# Minibinder design against a Pseudomonadota copper-binding protein

The target is a copper-binding protein from Pseudomonadota, possibly a single domain of it.

Target sequence: MKKILWLGLIGFLSMGLTGASVAQEPPVSATGVVQQVKPEQQKVKIDHDPIPALGWPAMSMYFRVKDKTVLEGVSPGDKVRFEMKKDAKGLAITRIEKAAK

Starting binder sequence: PSVLETYRLFLENVKGLPPDEGPSPKDVKAFRKSLIKSAREEGMPKSEARELKRMAKEMHKYMKKNFKNATDEEYREVFDAGDKDIEELIQ

Modelled complex:
């Protein structure tokens, strides 16, 4: 019962607010440990936990970032929460937050 | 997302990366195993399984050409086994 409450309400509100933002899916949230940061290539390698919204298992993978400012203050070894949105080339990270050191 | 859309997004993400930096064969193997499990549970149609096979071959060719993550032997072990598993979905 608990697993249905929070997902179902979002869906019902969408039907009631047809004039809301054009068909944009919510950002995908994920967590992991940063392995490498490549700001000049606008990339970061993350050992990420499973991402159920995408059907992705835990793995180590590079992700594009929307711009290099997303990577400011991010270092290898950091535990992070990050958000991704799909664009024409696939997923890109739009935001990274570090967990407490 | 459907199994096919899940793999398509994975392939697109990999193809957006520069040549020397991509997923390891081990990560691709783990991803493929999870995906094939879901495909069996859904009863994936043969037409979709054939498209999955096509994308998996594209992934292998792309990774081998563009990434220096693993030896040729490591690639063979991952992708030869993966071809067998996907072929069983097609039957």

Nothing here has been tested at the bench: all structures and all effects on binding are a model's predictions.

## The faces of helices 1 and 2

The first design makes the swap G16N at the end of the binder's helix 1, where the glycine only grazes target R64. Computed binding stays about level, and the starting sequence remains the working design. The asparagine forms a hydrogen bond to the backbone of target K89, but that bond brings no evident benefit.

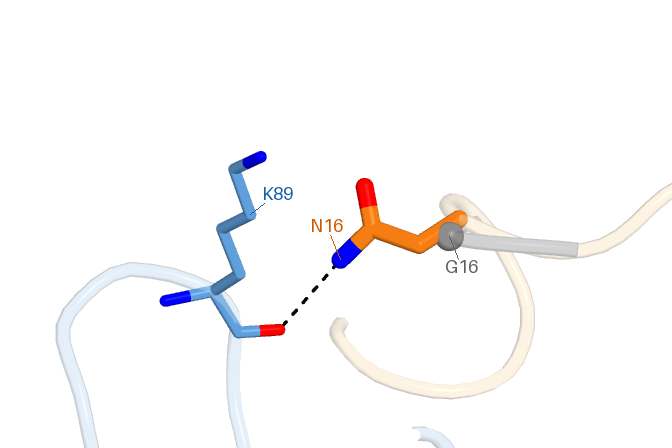
G16N beside target K89, with the old binder laid onto the new pose, the old residue in gray, the new one in orange and the target's residues in blue. In every panel, a dashed line is a polar contact in that particular model; the text counts only contacts that most of the models share.

F31P replaces a phenylalanine in binder helix 2 that rests against target W56, P57 and M59. This design comes out far behind in the prediction and is dropped. The model can no longer place the binder reliably. Proline removes a broad ring from a hydrophobic patch and lacks the backbone NH that a helix needs, so both packing and helix shape probably suffer.

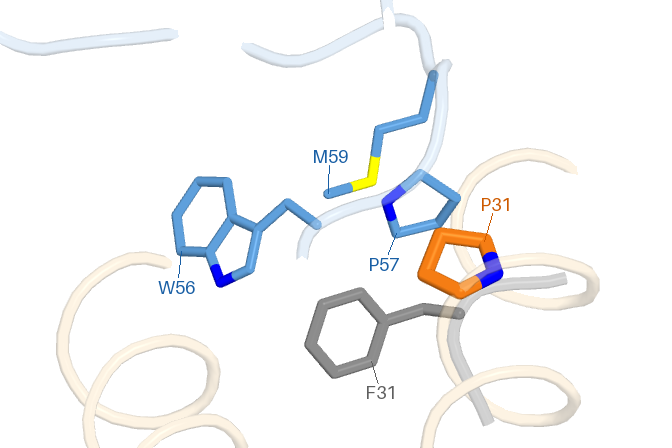
F31P with target W56, P57 and M59, the variant laid onto the earlier design's pose.

One residue earlier, A30M lengthens a binder alanine that just brushes target P57. The prediction is essentially unchanged, and the swap is not kept. The methionine finds no lasting partner on the target. Elsewhere, binder L17 meets target F63 and binder D20 forms salt bridges with target K38 and K43, though these additions do not amount to an advantage.

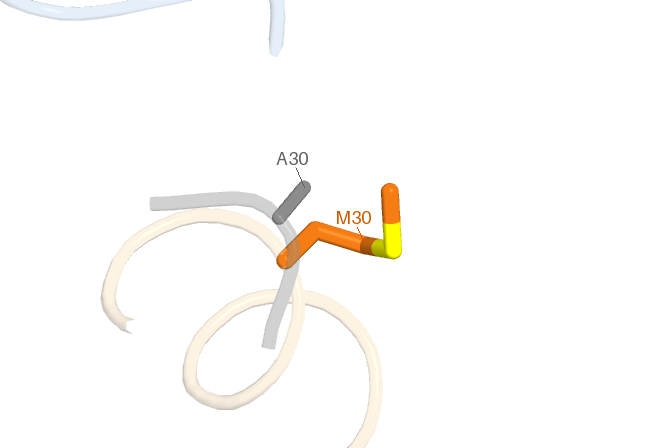
A30M, with no target residue near enough to be drawn.

In binder helix 1, F10Q exchanges a ring that lies against target M59 and M61 for an amide. By the model, the result is less likely to bind, so F10 stays. No dependable pose emerges. Flexible, nonpolar methionines mold well around an aromatic ring, and a polar glutamine is probably a poor substitute in that setting.

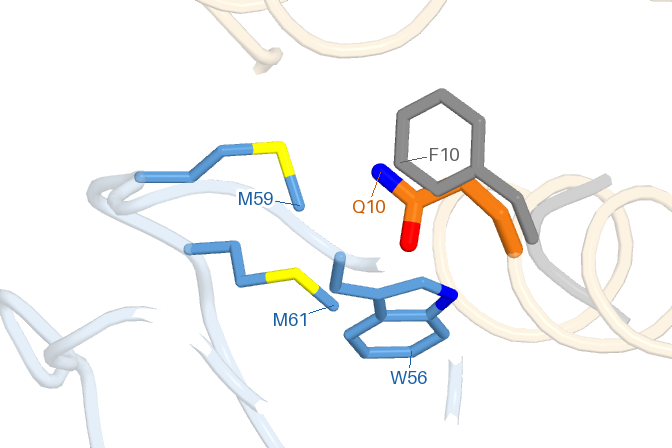
F10Q with target W56, M59 and M61.

D27Y puts a tyrosine in binder helix 2, in place of an aspartate that leans on target M59. The swap is predicted to diminish binding and is discarded. Here too the binder's placement becomes uncertain, leaving no new contacts to interpret. A methionine neighbor might seem to invite a ring, but the site may suit a short polar side chain better.

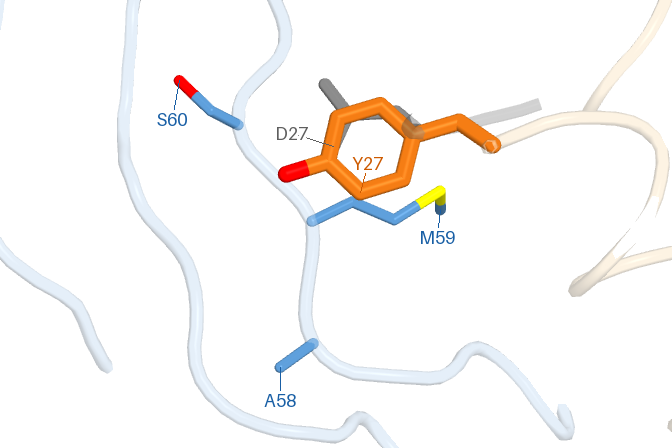
D27Y with target A58, M59 and S60.

## The rim of the interface and beyond

M44L alters a binder loop residue that has no regular contact with the target. Computed binding goes up, and this becomes the working design. The leucine makes no regular contact either, so the interface does not explain the gain. An effect on the binder's own packing is one possibility.

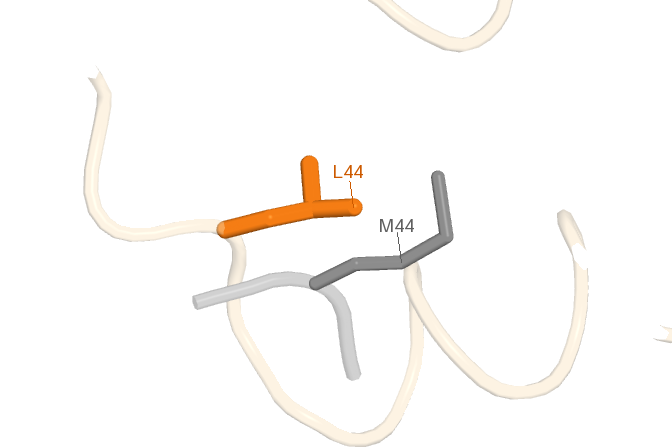
M44L, with no target residue within drawing range.

Next comes S34A, at a serine in binder helix 2 that sits against target P57. It comes out ahead in the prediction and is carried forward with M44L. The alanine keeps the P57 contact and binder A30 now joins it, while binder T6 loses touch with target G55 and binder N13 with target W56. Alanine favors helices and presents a methyl group to the nonpolar proline ring, which plausibly suits this spot better than a hydroxyl.

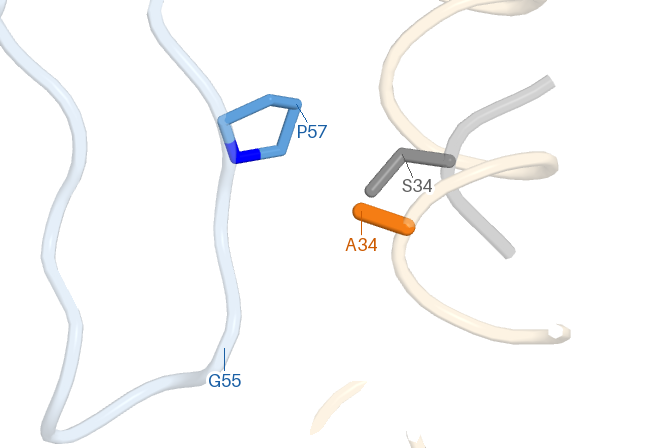
S34A with target G55 and P57.

G16N is tried again on this updated binder, whose glycine has no consistent target contact. This time the design is less likely to bind, according to the model, and the glycine is retained. The asparagine again bonds to the backbone of target K89, and binder T6 gains contact with target L54, but binder A30 parts from target P57. The contacts give no clear cause for the decline, though they show that an added hydrogen bond need not help.

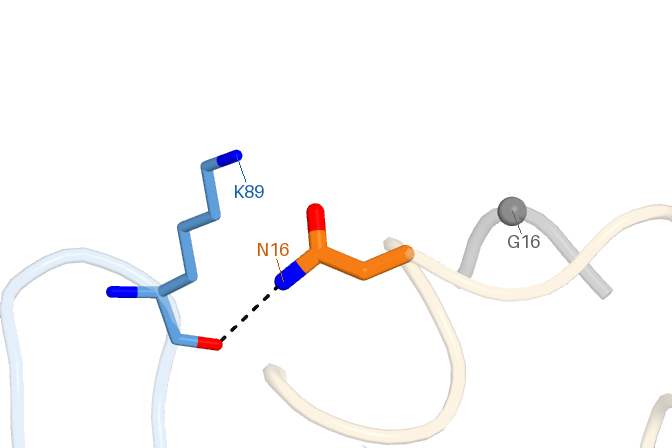
G16N with target K89.

E12A trims a glutamate in binder helix 1 that lies at the edge of contact with target K89 and G90. The model predicts a boost to binding, and the swap joins the working design. The alanine touches the same residues just as lightly, so contacts do not account for the change. The glutamate had no salt bridge with K89 to lose, and alanine may simply steady the helix.

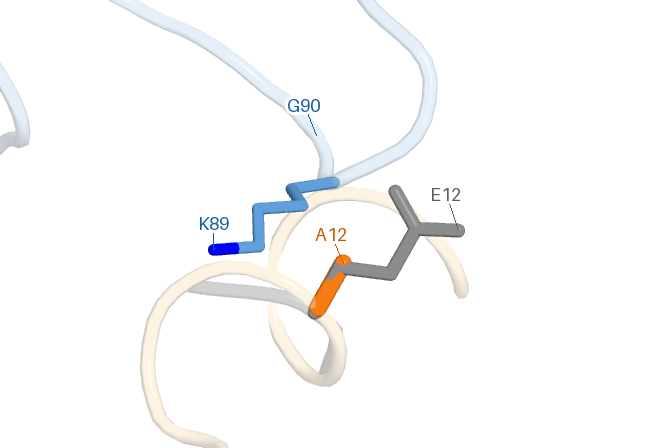
E12A with target K89 and G90.

## Around the target's hydrophobic patch and lysines

At the binder's N terminus, P1L replaces a proline that nestles against target L54. Computed binding goes down, and the proline is kept. The leucine still contacts L54. Farther along, binder N13 trades its hydrogen bond to the backbone of target L91 for one to the backbone of Y62, and also meets M61. It is unclear whether that rearrangement matters; the rigid proline may just hold the start of the chain in place better.

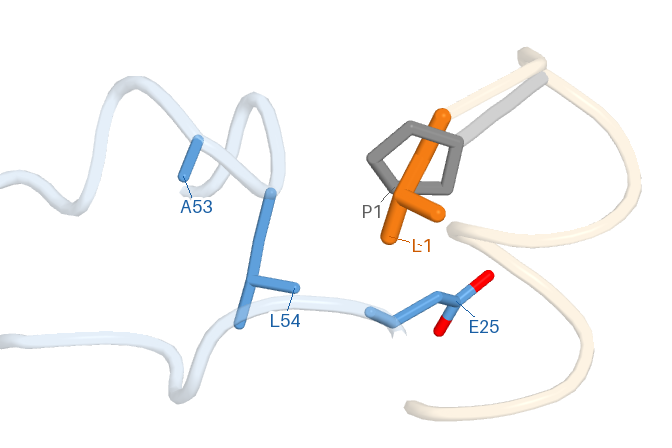
P1L with target E25, A53 and L54.

Another design returns to G16N, now with E12A present and the binder's glycine still making no stable contact. It falls behind the working design in the prediction and is set aside. The asparagine does not engage the target steadily either, so the interface offers no explanation. Glycine can adopt unusual backbone angles at the end of a helix, and replacing it may carry a cost in this sequence.

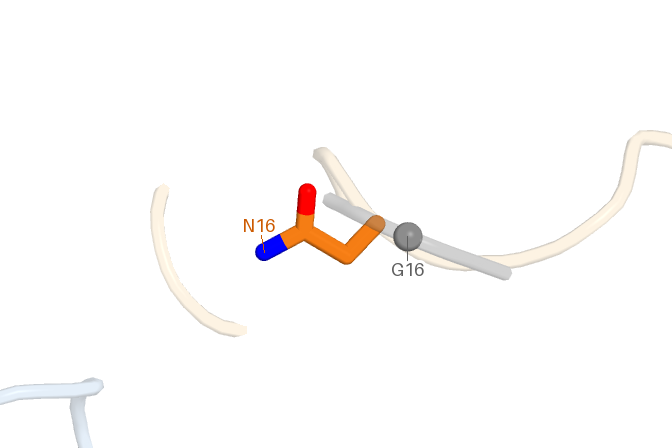
G16N, with no target residue close enough to show.

F31V puts a smaller hydrophobic residue in binder helix 2, where the phenylalanine currently contacts target W56 and M59. The swap is predicted to diminish binding, so F31 remains. Valine touches target P57 and M59 but misses W56, and binder N13 picks up target M61. Together with the proline result, this suggests that the site needs a large side chain that reaches the tryptophan and sits comfortably in a helix.

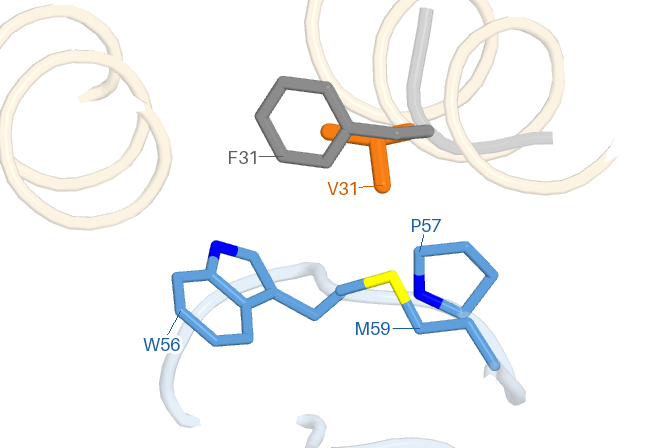
F31V with target W56, P57 and M59.

E21R reverses a charge in the loop after binder helix 1, where the glutamate forms salt bridges with target K38 and K43 and lies against Y62. Computed binding drops sharply, and the design is abandoned. The arginine only skims Y62, the binder shifts on the target, and binder P1 loses target L54. The likely cause is the loss of charge pairing, made worse by placing a positive group near the lysines.

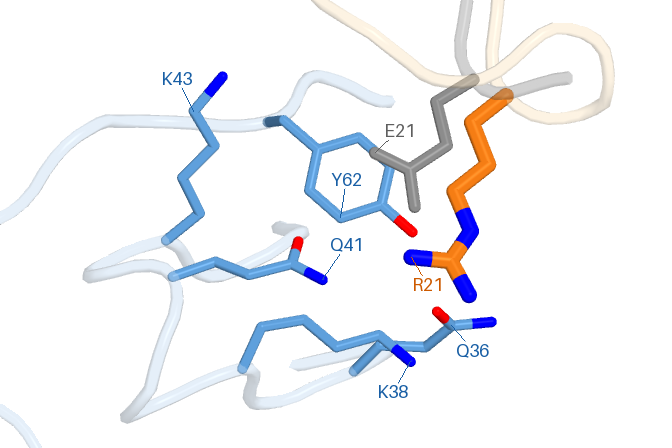
E21R with target Q36, K38, Q41, K43 and Y62.

L9F enlarges a leucine in binder helix 1 that fits against target K86, G90 and L91. By the model, this design is much less likely to bind, and L9 stays. Of those partners, the phenylalanine keeps only K86. Binder E5 also loses its salt bridge with target K86, and binder N13 its hydrogen bond to the backbone of target L91. The rigid ring probably fits poorly where leucine tucks in, disturbing its neighbors along the helix.

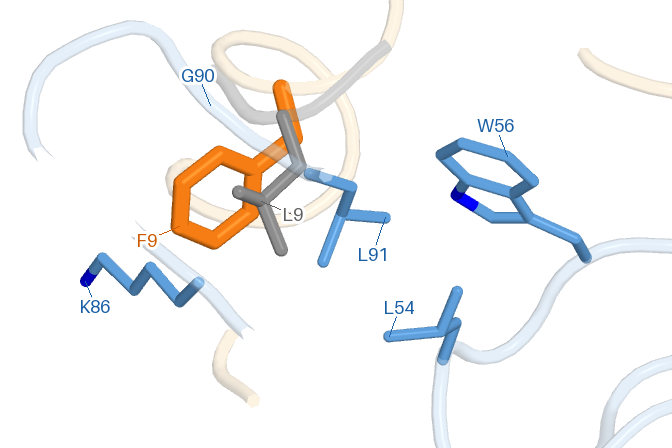
L9F with target L54, W56, K86, G90 and L91.

## The binder loop facing target K43 and Y62

One design combines G16N, P18G and D83Y. Beforehand, binder G16 and D83, the latter in helix 4, have no sustained target contact, while loop residue P18 lightly touches target K43. The combination comes out ahead in the prediction, and all three swaps enter the working design.

N16 now hydrogen-bonds to target K43 through its own backbone, rests against R64 and bonds to the backbone of K89. G18 still only grazes K43, and Y83 has no steady contact. Binder T6 regains target G55, binder E21 lies closer along target K43, and binder N13 switches its hydrogen bond from the backbone of target L91 to that of Y62. Binder L9 loses target G90. A more flexible loop may let the asparagine settle, but no swap can take the credit: G16N alone never improved the prediction, and the other two are not tested separately.

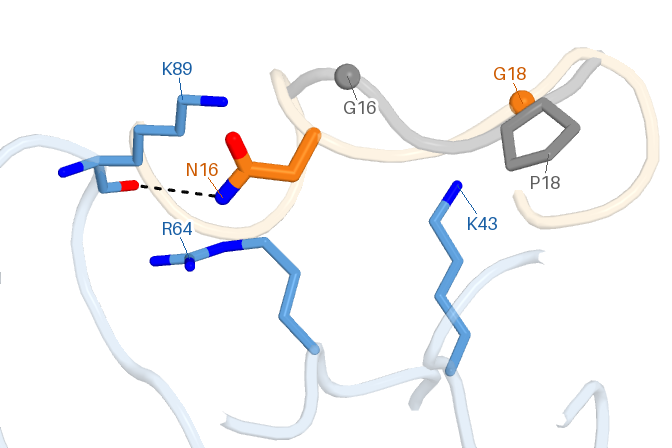
G16N and P18G with target K43, R64 and K89, the old binder laid onto the new pose.

D20S, E21Q and D27E also come as a set. Binder D20 only brushes target Y62, while binder E21 contacts target K38, K43 and Y62 and forms salt bridges with the lysines. Binder D27 touches target M59 and hydrogen-bonds to the backbone of S60. Computed binding goes down, and none of these swaps is kept.

S20 grazes target K45, and E27 preserves the aspartate's contacts. Q21 hydrogen-bonds to target K43, rests on Y62 and makes a backbone-to-backbone bond with it, but the salt bridges are gone. Binder F31 gains target P57, whereas the binder's P1, T6 and N16 lose their links to target L54, G55 and K43, respectively. The missing charge at position 21 is a plausible cause, consistent with E21R, although the other swaps may contribute.

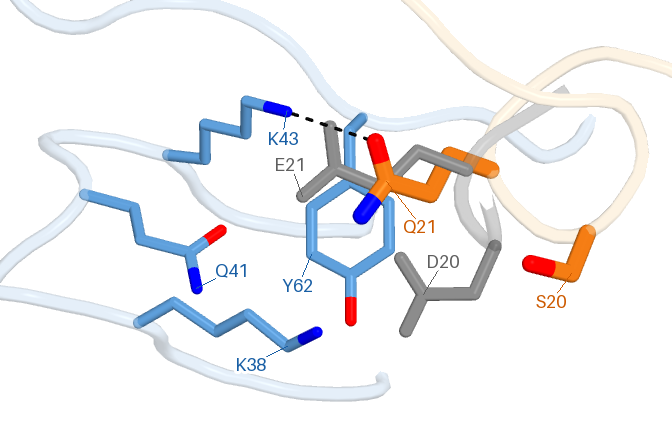
E21Q and D20S with target K38, Q41, K43 and Y62.

## The whole interface

The best design overall carries E12A, G16N, P18G, S34A, M44L and D83Y. It comes out far ahead of the starting binder in the prediction, and the model is confident about its interface.

Final binder sequence: PSVLETYRLFLANVKNLGPDEGPSPKDVKAFRKALIKSAREEGLPKSEARELKRMAKEMHKYMKKNFKNATDEEYREVFDAGYKDIEELIQ

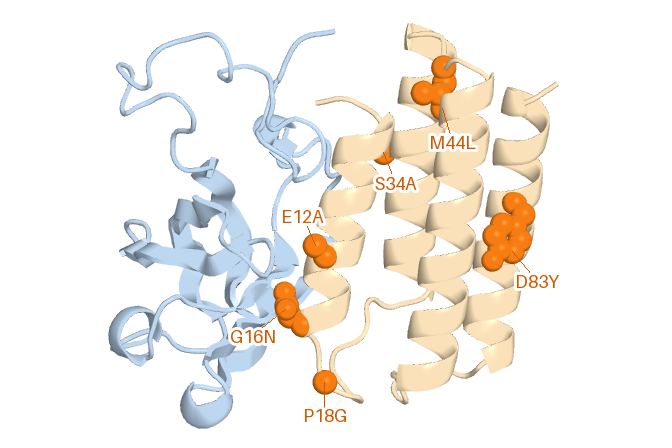
The whole final complex, with the target in pale blue, the binder in pale orange and the side chains that differ from the start as orange spheres.

The predictions favor aromatic rings at binder positions 10 and 31, covering the target's hydrophobic patch of W56, M59 and M61. They also favor a negative charge at 21, paired with target K38 and K43 beside Y62. Around these anchors, the preferred binder residues are proline at 1 against target A53 and L54, leucine at 9 against K86, aspartate at 27 by M59 and S60, and a small nonpolar alanine at 34 against P57.

In the modelled complex, binder T6, N13 and N16 add hydrogen bonds to the target backbone at L54, Y62 and K89, though N16 is favored only in the design that also has G18 and Y83. Alanine at 12 and leucine at 44 help in the prediction without a clear interface role. The model argues against a polar residue at 10, a smaller or helix-breaking one at 31, bulky rings at 9 or 27, and above all a positive charge at 21 facing the target's lysines.